A histidine with a phenylalanine beside it marks the most distinctive spot on this target, a surface built mostly of helices. The target is a histidine kinase from Roseobacteraceae, possibly only one domain of it, and the binder is a nanobody, a small antibody domain that grips mainly with three loops called CDR1, CDR2 and CDR3.

Target sequence: MTISESPSSVGSKMIDWAYVNGLRAGIGQDSFNEIVQVFFDETEDTLKRLEDAHRPIDITEELHFLQGSALNMGFVGFSAECRKSHDMSTDNADDMRHTAGLLATYAKSKTLFLSALSETGLR

Starting nanobody sequence: DVQLVESGGGLVQPGGSLRLSCAASESFFSRGMIAWYRQGPGEQRELVAVIWSEPFEFYADSVKGRFTISRDNAKNMVYLLMSNLRPEDTAVYYCNRGSYKPWGQGTQVTVSS

Computed backbone of the complex, before any changes:
């Protein structure tokens, strides 16, 4: 008997599905779709600013924004990564390595999120 | 995490109104989503209302038309105006930037005659 676990269960560490499902049920599908769109747009815009080392930005403020937004959408793995990056930004200037980690974690989280929504029949 | 402090709860009669306040300890309040949650006796915590940095507001079906969420960025405050209160609105109310801990102490709302 080969143990072959379905990858769908891995999302519990990256995404708080109990919270996400509660949000969708609480505000309805149309509002949920709108919030998801706003979240993706704001997060990706912020990540682009963090990636652009030439712009004067307050990295601490941007990381706090990302952390809060991620929690509001149940992106708990990405939020934890933002917290780690914030803690290091106050003590260390190695922001390029942290930004790459943030981008990778976000991309994985978004893929898991969209894949799971498609499987649950969300339109 | 930003520390959020809830206030404004109390005892009110059915049909009454209350305004809850959510104060941030730091200026991180100016952007992003802030949400109100509540937890009634023997119940799980549930989302009540959401306000985004753009003027988007979202409400649980159970409170639509009765509750209004608003934000005052100059004061780092978010408010929940509750009108036409019912006994089922009795709960501890929390504001948060997510469903994750740490949660504040919350503010108790009791709707009873």
């Amino acid at each position: 008997m080969t143990i072959s676990e379905s990858p769908s269960s891995v999302g519990s560490k990256m995404i708080d599905w109990a919270y996400v499902n509660g949000l969708r049920a609480g505000i309805g599908q149309d509002s949920f779709n709108e919030i998801v769109q706003v979240f993706f747009d704001e997060t990706e815009d912020t990540l682009k600013r963090l990636e652009d080392a030439h712009r004067p930005i307050d990295i601490t403020e941007e990381l706090h924004f990302l952390q809060g937004s991620a929690l509001n959408m149940g992106f708990v793995g990405f939020s934890a990564e933002c917290r780690k990056s914030h803690d290091m930004s106050t003590d260390n200037a190695d922001d390029m390595r942290h930004t790459a980690g943030l981008l990778a974690t976000y991309a994985k989280s978004k893929t898991l999120f969209l894949s799971a929504l498609s499987e649950t029949g969300l339109r | 995490d930003v520390q959020l402090v809830e206030s404004g709860g109390g005892l009110v009669q059915p049909g009454g109104s209350l305004r809850l306040s959510c104060a941030a300890s730091e200026s991180f309040f100016s952007r992003g989503m802030i949400a109100w949650y509540r937890q009634g006796p023997g119940e799980q915590r549930e989302l009540v209302a959401v306000i985004w940095s753009e003027p988007f507001e979202f409400y649980a079906d159970s409170v639509k038309g009765r509750f209004t969420i608003s934000r005052d960025n100059a004061k780092n405050m978010v408010y929940l105006l509750m009108s036409n209160l019912r006994p089922e609105d009795t709960a501890v109310y929390y504001c948060n930037r997510g469903s994750y801990k740490p949660w504040g102490q919350g503010t108790q709302v009791t709707v009873s005659s």

Residues are numbered sequentially along each chain, not by an antibody scheme. The histidine pair is H64 and F65. Around it lie greasy residues such as L23, I35, V38 and L71, along with acidic ones: D16, E34, E42 and E62.

Nothing here was measured: structures and outcomes alike were computed, each effect by comparing how a structure prediction model scored the interfaces. Each round changed the best design so far, and a variant took over that role only if it ranked higher.

## Round 1: S27A

S27 sits in CDR1 of the nanobody. The mutation S27A swapped its small polar side chain for a smaller, nonpolar one. In the starting model, S27 had no steady contact with the target.

The change was predicted to be harmless, with a rank about level with the start, which remained the best design so far. A27 had no steady contact either, so there was little for the swap to disturb.

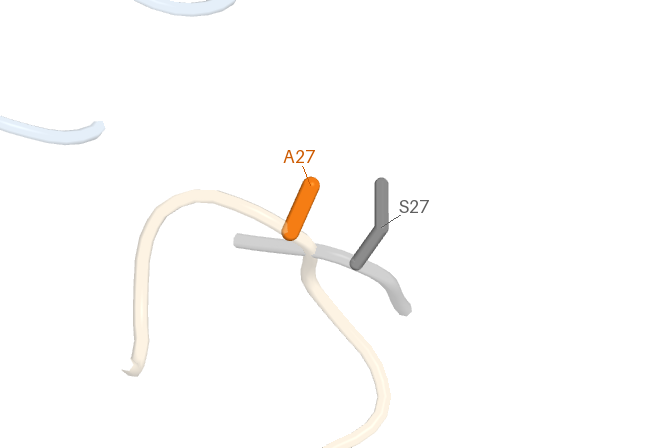
S27A, with the old side chain in gray and the new one in orange; target residues are blue in these close-ups, but none is near enough to be drawn here. Only one of the repeated predictions is pictured each time, with dashes for its possible hydrogen bonds; only those that persist from model to model count as bonds in the text.

## Round 2: Y100K

Y100, in CDR3, lay against the target's L71. Y100K replaced its aromatic ring with a long, flexible, positively charged chain.

This variant ranked lower, so Y100 stayed. The model gave no reliable placement for K100. A likely reason is that a charged chain is a poorer partner than an aromatic ring for a greasy leucine.

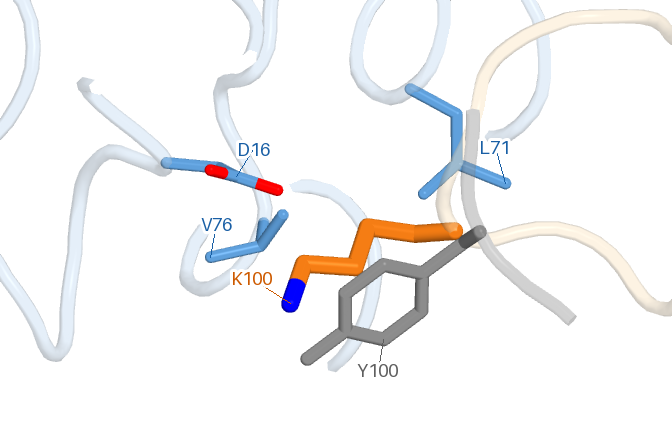
Y100K laid onto the earlier design's pose, with target residues D16, L71 and V76.

## Round 3: W52S

W52, in CDR2, rested on the target's I35, V38 and F39 and also formed a hydrogen bond with E42. W52S put a small hydroxyl-bearing side chain in place of the large indole.

The variant was predicted to bind much more weakly, and W52 was kept. S52 could not be placed with confidence, but serine is far too small to cover the same greasy surface, which probably accounts for much of the loss.

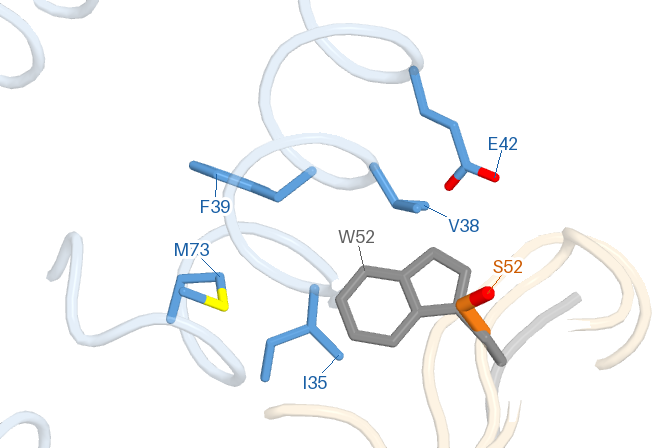
W52S, with target residues I35, V38, F39, E42 and M73.

## Round 4: S99D

S99, in CDR3, sat against the target's Y19. S99D introduced a negative charge at this position.

The mutation was predicted to be harmful, and the best design so far did not change. The pose of D99 was uncertain. One possible reason is repulsion, since the target's acidic D16 is close by.

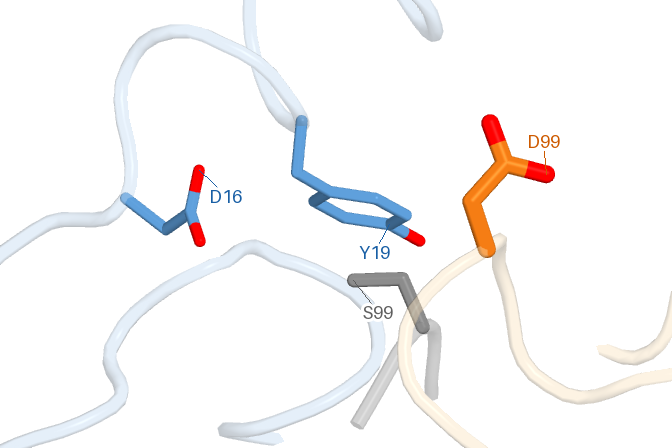
S99D, with target residues D16 and Y19.

## Round 5: G98L

G98, next door in CDR3, made only slight contact with the target's L71 and N72. G98L gave this bare position a bulky, greasy side chain.

Predicted binding weakened, and G98 was retained. The model was unsure where L98 would go. Perhaps the added bulk had too little room so close to the target.

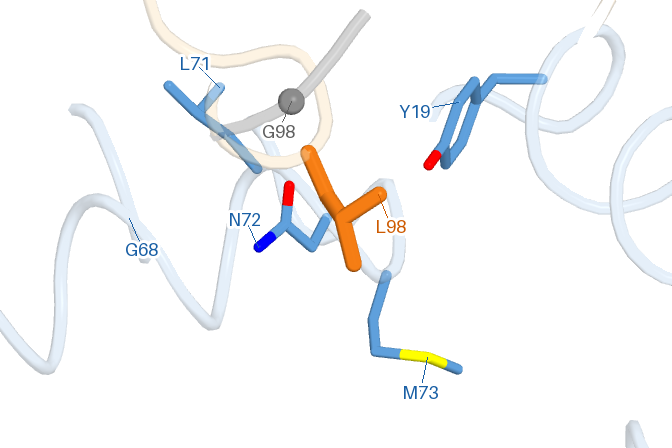
G98L laid onto the earlier design's pose, with target residues Y19, G68, L71, N72 and M73.

## Round 6: S53R

S53, in CDR2 beside W52, formed a hydrogen bond with the target's E42. S53R exchanged that short polar side chain for a long, positively charged one.

The variant was predicted to bind more tightly and became the best design so far, so R53 was carried forward. R53 formed a salt bridge with E42. The likely gain is one of charge: arginine can offer the acidic residue an opposite charge, which serine cannot.

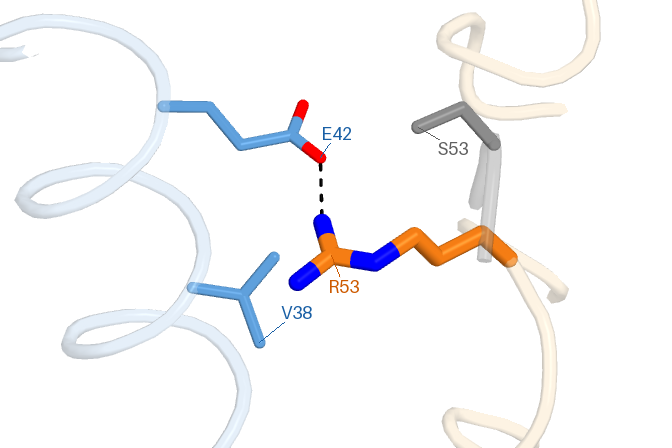
S53R, with target residues V38 and E42.

## Round 7: W52F

With R53 in place, W52 touched the target's I35, V38, F39, S69 and M73 and kept its hydrogen bond to E42. W52F retained an aromatic ring, but a smaller one that cannot form hydrogen bonds through its side chain in the way tryptophan can.

It ranked far lower, and W52 stayed. F52 had no dependable pose. Together with W52S, the result suggests that this site needs tryptophan's full size, its polar N–H group, or both.

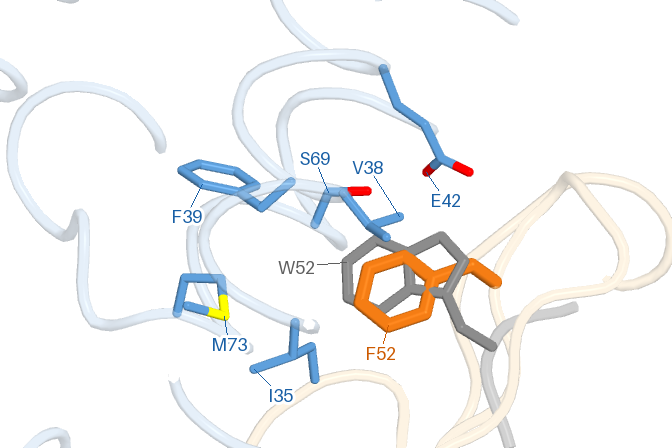
W52F, with target residues I35, V38, F39, E42, S69 and M73.

## Round 8: Y100K

The mutation from round 2 was tried again, now beside R53. In this model Y100 did more than before: it formed a hydrogen bond with the target's D16 and lay against Y19 and L71.

Y100K was predicted to be very harmful, and tyrosine was kept. K100 again lacked a confident placement. Lysine could in principle pair with D16, but that attraction apparently did not make up for the lost aromatic ring.

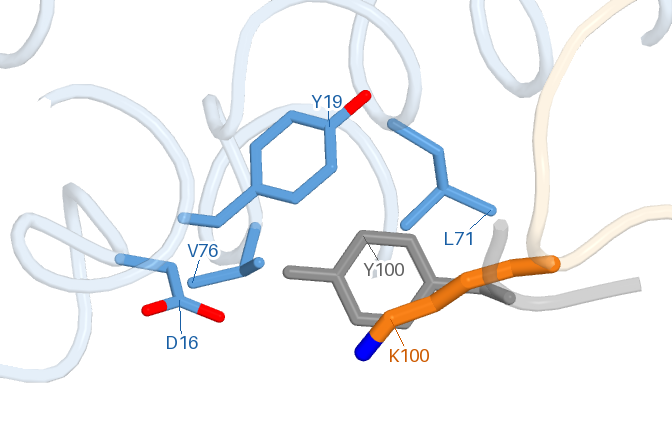
Y100K, with target residues D16, Y19, L71 and V76.

## Round 9: F58S, G98W, Y100H

Three mutations were made together. F58S removed a CDR2 ring that lay against the target's I27, S31, E34 and I35. G98W put a very large side chain where glycine only brushed N72. Y100H replaced the tyrosine that contacted D16, Y19 and L71 with a smaller, more polar ring.

The combination ranked lower, and none of it was kept. None of the three new side chains was placed reliably, and the blame cannot be divided among them. Less aromatic cover at 58 and 100 may have contributed.

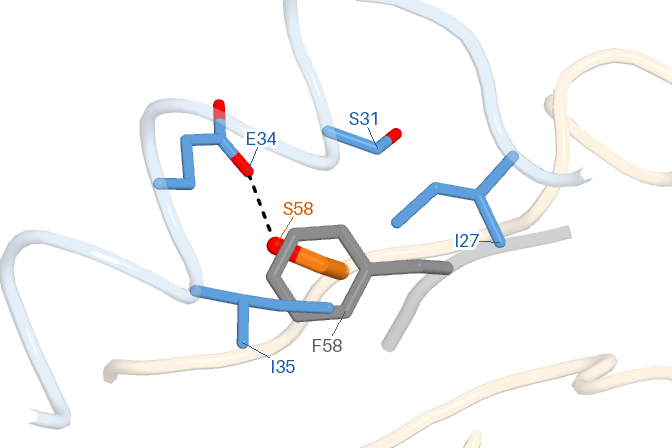
The F58S part of the combination, with target residues I27, S31, E34 and I35.

## Round 10: F58G

F58 was then changed alone, still starting from its contacts with the target's I27, S31, E34 and I35. F58G removed the side chain altogether.

No real change was predicted: the variant ranked about level, and F58 stayed. G58 only grazed I27 and S31, and W52 lost its contact with S69. These losses would suggest a weaker interface, so the contacts do not explain the result.

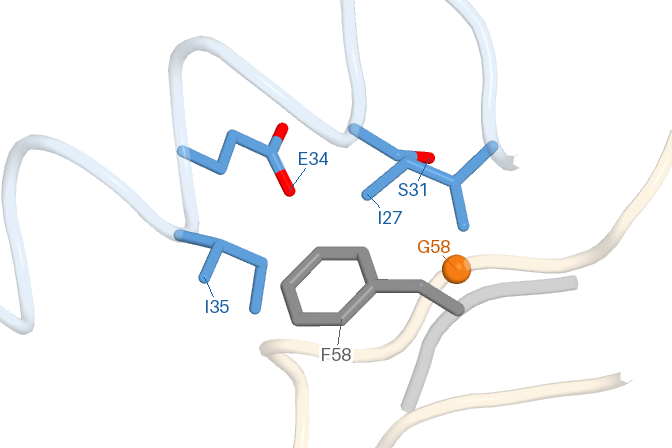
F58G, with target residues I27, S31, E34 and I35.

## Round 11: R31Q, G32N, S99T

This round joined two CDR1 mutations to one in CDR3. R31 formed a salt bridge with the target's E62 and lay against F65, though it was also near the like-charged R49. G32 lightly touched F65, and S99 lightly touched Y19. R31Q removed a charge, G32N added a polar side chain, and S99T added a little bulk.

Together they were predicted to weaken binding, and all three were dropped. No new side chain had a trustworthy pose. Losing the positive charge opposite E62 is one plausible cause, but the round cannot isolate it.

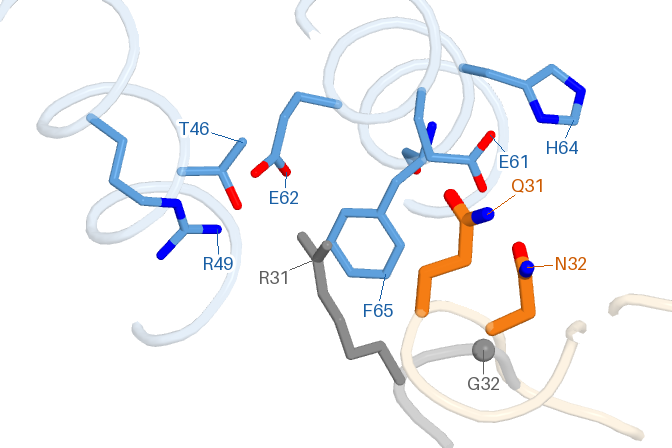
R31Q and G32N laid onto the earlier design's pose, with target residues T46, R49, E61, E62, H64 and F65.

## Round 12: F58Q

F58 still covered the target's I27, S31, E34 and I35. F58Q replaced its ring with a flexible polar chain.

The variant ranked lower, so F58 remained. Q58 formed hydrogen bonds with S31 and E34 and still touched S31 and I35. Those contacts look reasonable, and glycine had been tolerated here with fewer, so the contacts leave this result unexplained.

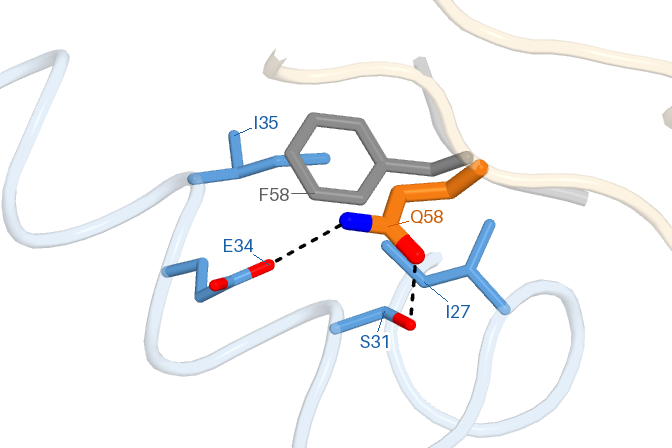
F58Q, with target residues I27, S31, E34 and I35.

## Round 13: G32L

G32, in CDR1, had only a faint contact with the target's F65. G32L gave it a medium-sized, greasy side chain.

This mutation was predicted to be helpful, and L32 joined R53 in the best design so far. L32 settled against G68, while the side chain of S99 gained a hydrogen bond to the backbone of L71. W52 lost contact with F39 and S69, and F58 with E34. The extra greasy surface at position 32 probably outweighed those losses.

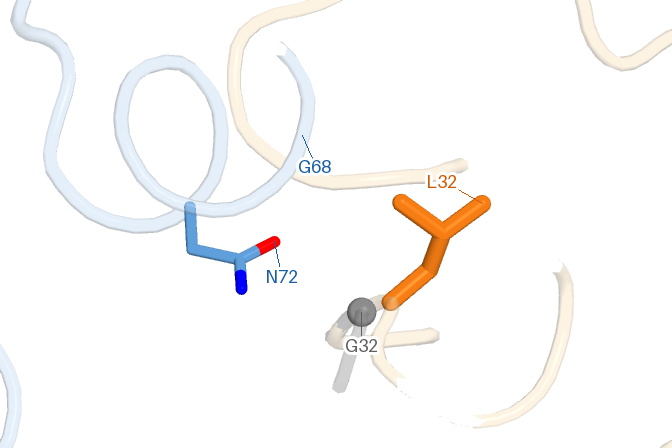
G32L, with the old binder laid onto the new pose and target residues G68 and N72.

## Round 14: S27A, S30N, M33F

Three CDR1 mutations came together. S27 and S30 had no steady contact with the target. M33 lay against N72 and hydrogen-bonded to it through its own backbone. S27A trimmed a side chain, S30N enlarged a polar one, and M33F exchanged a flexible greasy chain for an aromatic ring.

The trio ranked higher, and all three mutations were carried forward. A27 and N30 still had no steady contact. F33 kept the backbone hydrogen bond and reached L23, I35, N72 and M73. Its broader greasy contact is the likeliest source of the gain, though M33F was never tested alone.

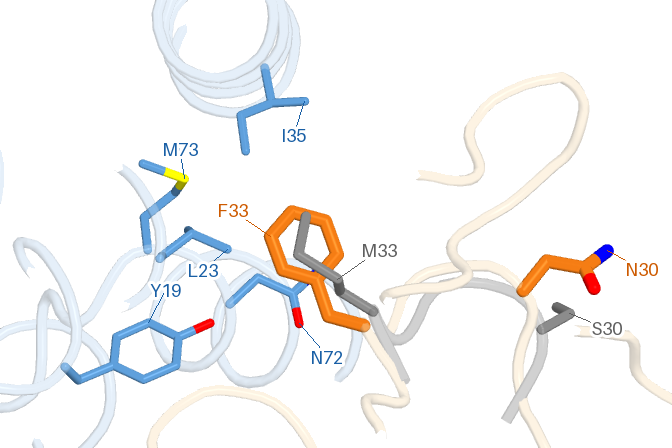
M33F and S30N, with target residues Y19, L23, I35, N72 and M73.

## Round 15: Y59H, S99Y, Y100K

Y59, in CDR2, barely met the target's G26. S99 touched Y19 and bonded to L71 through both its backbone and its side chain. Y100 now only skimmed L71. Y59H brought in a smaller ring, S99Y a large aromatic one, and Y100K a positive charge.

The set was predicted to bind more weakly and was rejected. Y99 reached D16, Y19, L71, N72 and V76, and K100 formed a salt bridge with D16. But the whole pose shifted: R31 and F33 lost their backbone hydrogen bonds to N72, and L32 left G68. Losing those CDR1 contacts may have cost more than the new ones gave.

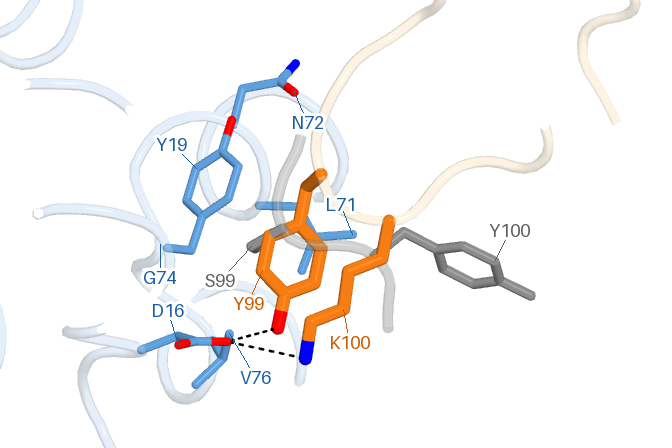
S99Y and Y100K, with target residues D16, Y19, L71, N72, G74 and V76.

## Round 16: F58V

In the best design so far, F58 covered the target's I27, S31 and I35. F58V kept a greasy side chain but made it smaller and removed the ring.

The variant ranked far lower, and F58 stayed. V58 had no steady contact, the pose shifted, and R31 gave up its backbone hydrogen bond to N72 for a salt bridge with E62, close to R49. The lost contacts fit a weaker interface, but not why glycine had been harmless in an earlier design.

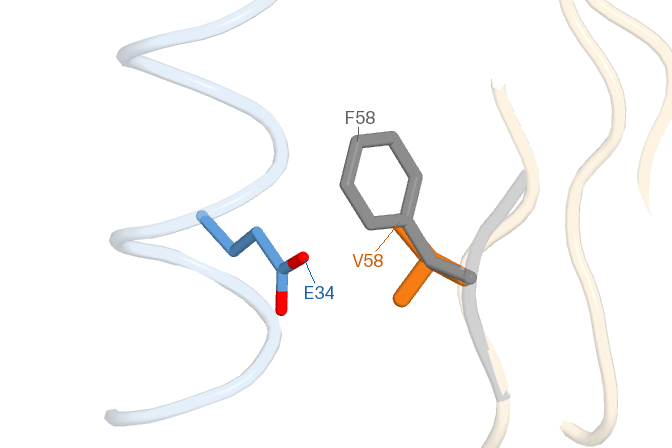
F58V, with the old binder laid onto the new pose and target residue E34.

## The design that emerged

The overall best was the design from round 14, which carried S27A, S30N, G32L, M33F and S53R. It ranked far higher than the start, although its modelled interface is only moderately confident.

Final nanobody sequence: DVQLVESGGGLVQPGGSLRLSCAASEAFFNRLFIAWYRQGPGEQRELVAVIWREPFEFYADSVKGRFTISRDNAKNMVYLLMSNLRPEDTAVYYCNRGSYKPWGQGTQVTVSS

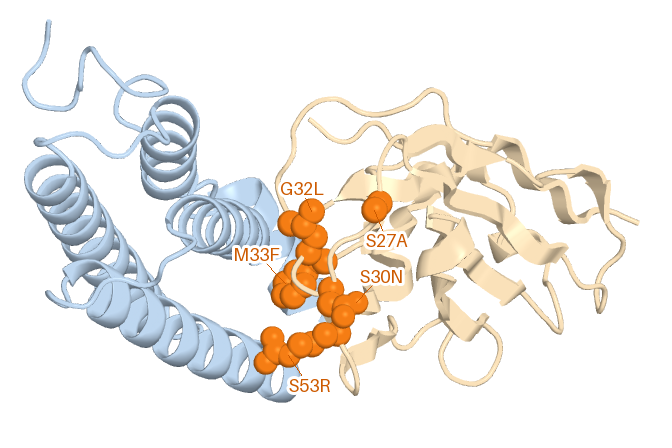
The whole final complex, with the target in pale blue, the binder in pale orange, and the side chains that differ from the start as orange spheres.

## What this target wants from a binder

The predictions favor a greasy, aromatic core with well-placed charge at its edge. W52 is the clearest anchor: it covers the target's I35 and V38, and both serine and phenylalanine were much worse there. Beside it, position 53 favors arginine, whose positive charge meets E42.

In CDR1, leucine at 32 suits the surface near G68. Phenylalanine at 33 looks favorable against L23, I35 and M73, though it was tested only in company. Position 27 seems free to vary.

In CDR3, keep 98 and 99 small. Leucine at 98 and aspartate at 99 each ranked lower alone, while larger residues at either site also failed in combinations. Tyrosine is the safer choice at 100: lysine alone lost twice, even with D16 nearby.

Position 58 calls for caution. Phenylalanine is the safest choice, since glutamine and valine ranked lower, yet glycine once made no difference. The broader lesson is to avoid trading greasy cover for polarity or charge unless a suitable partner is waiting, and to check that a new contact does not pull older ones apart.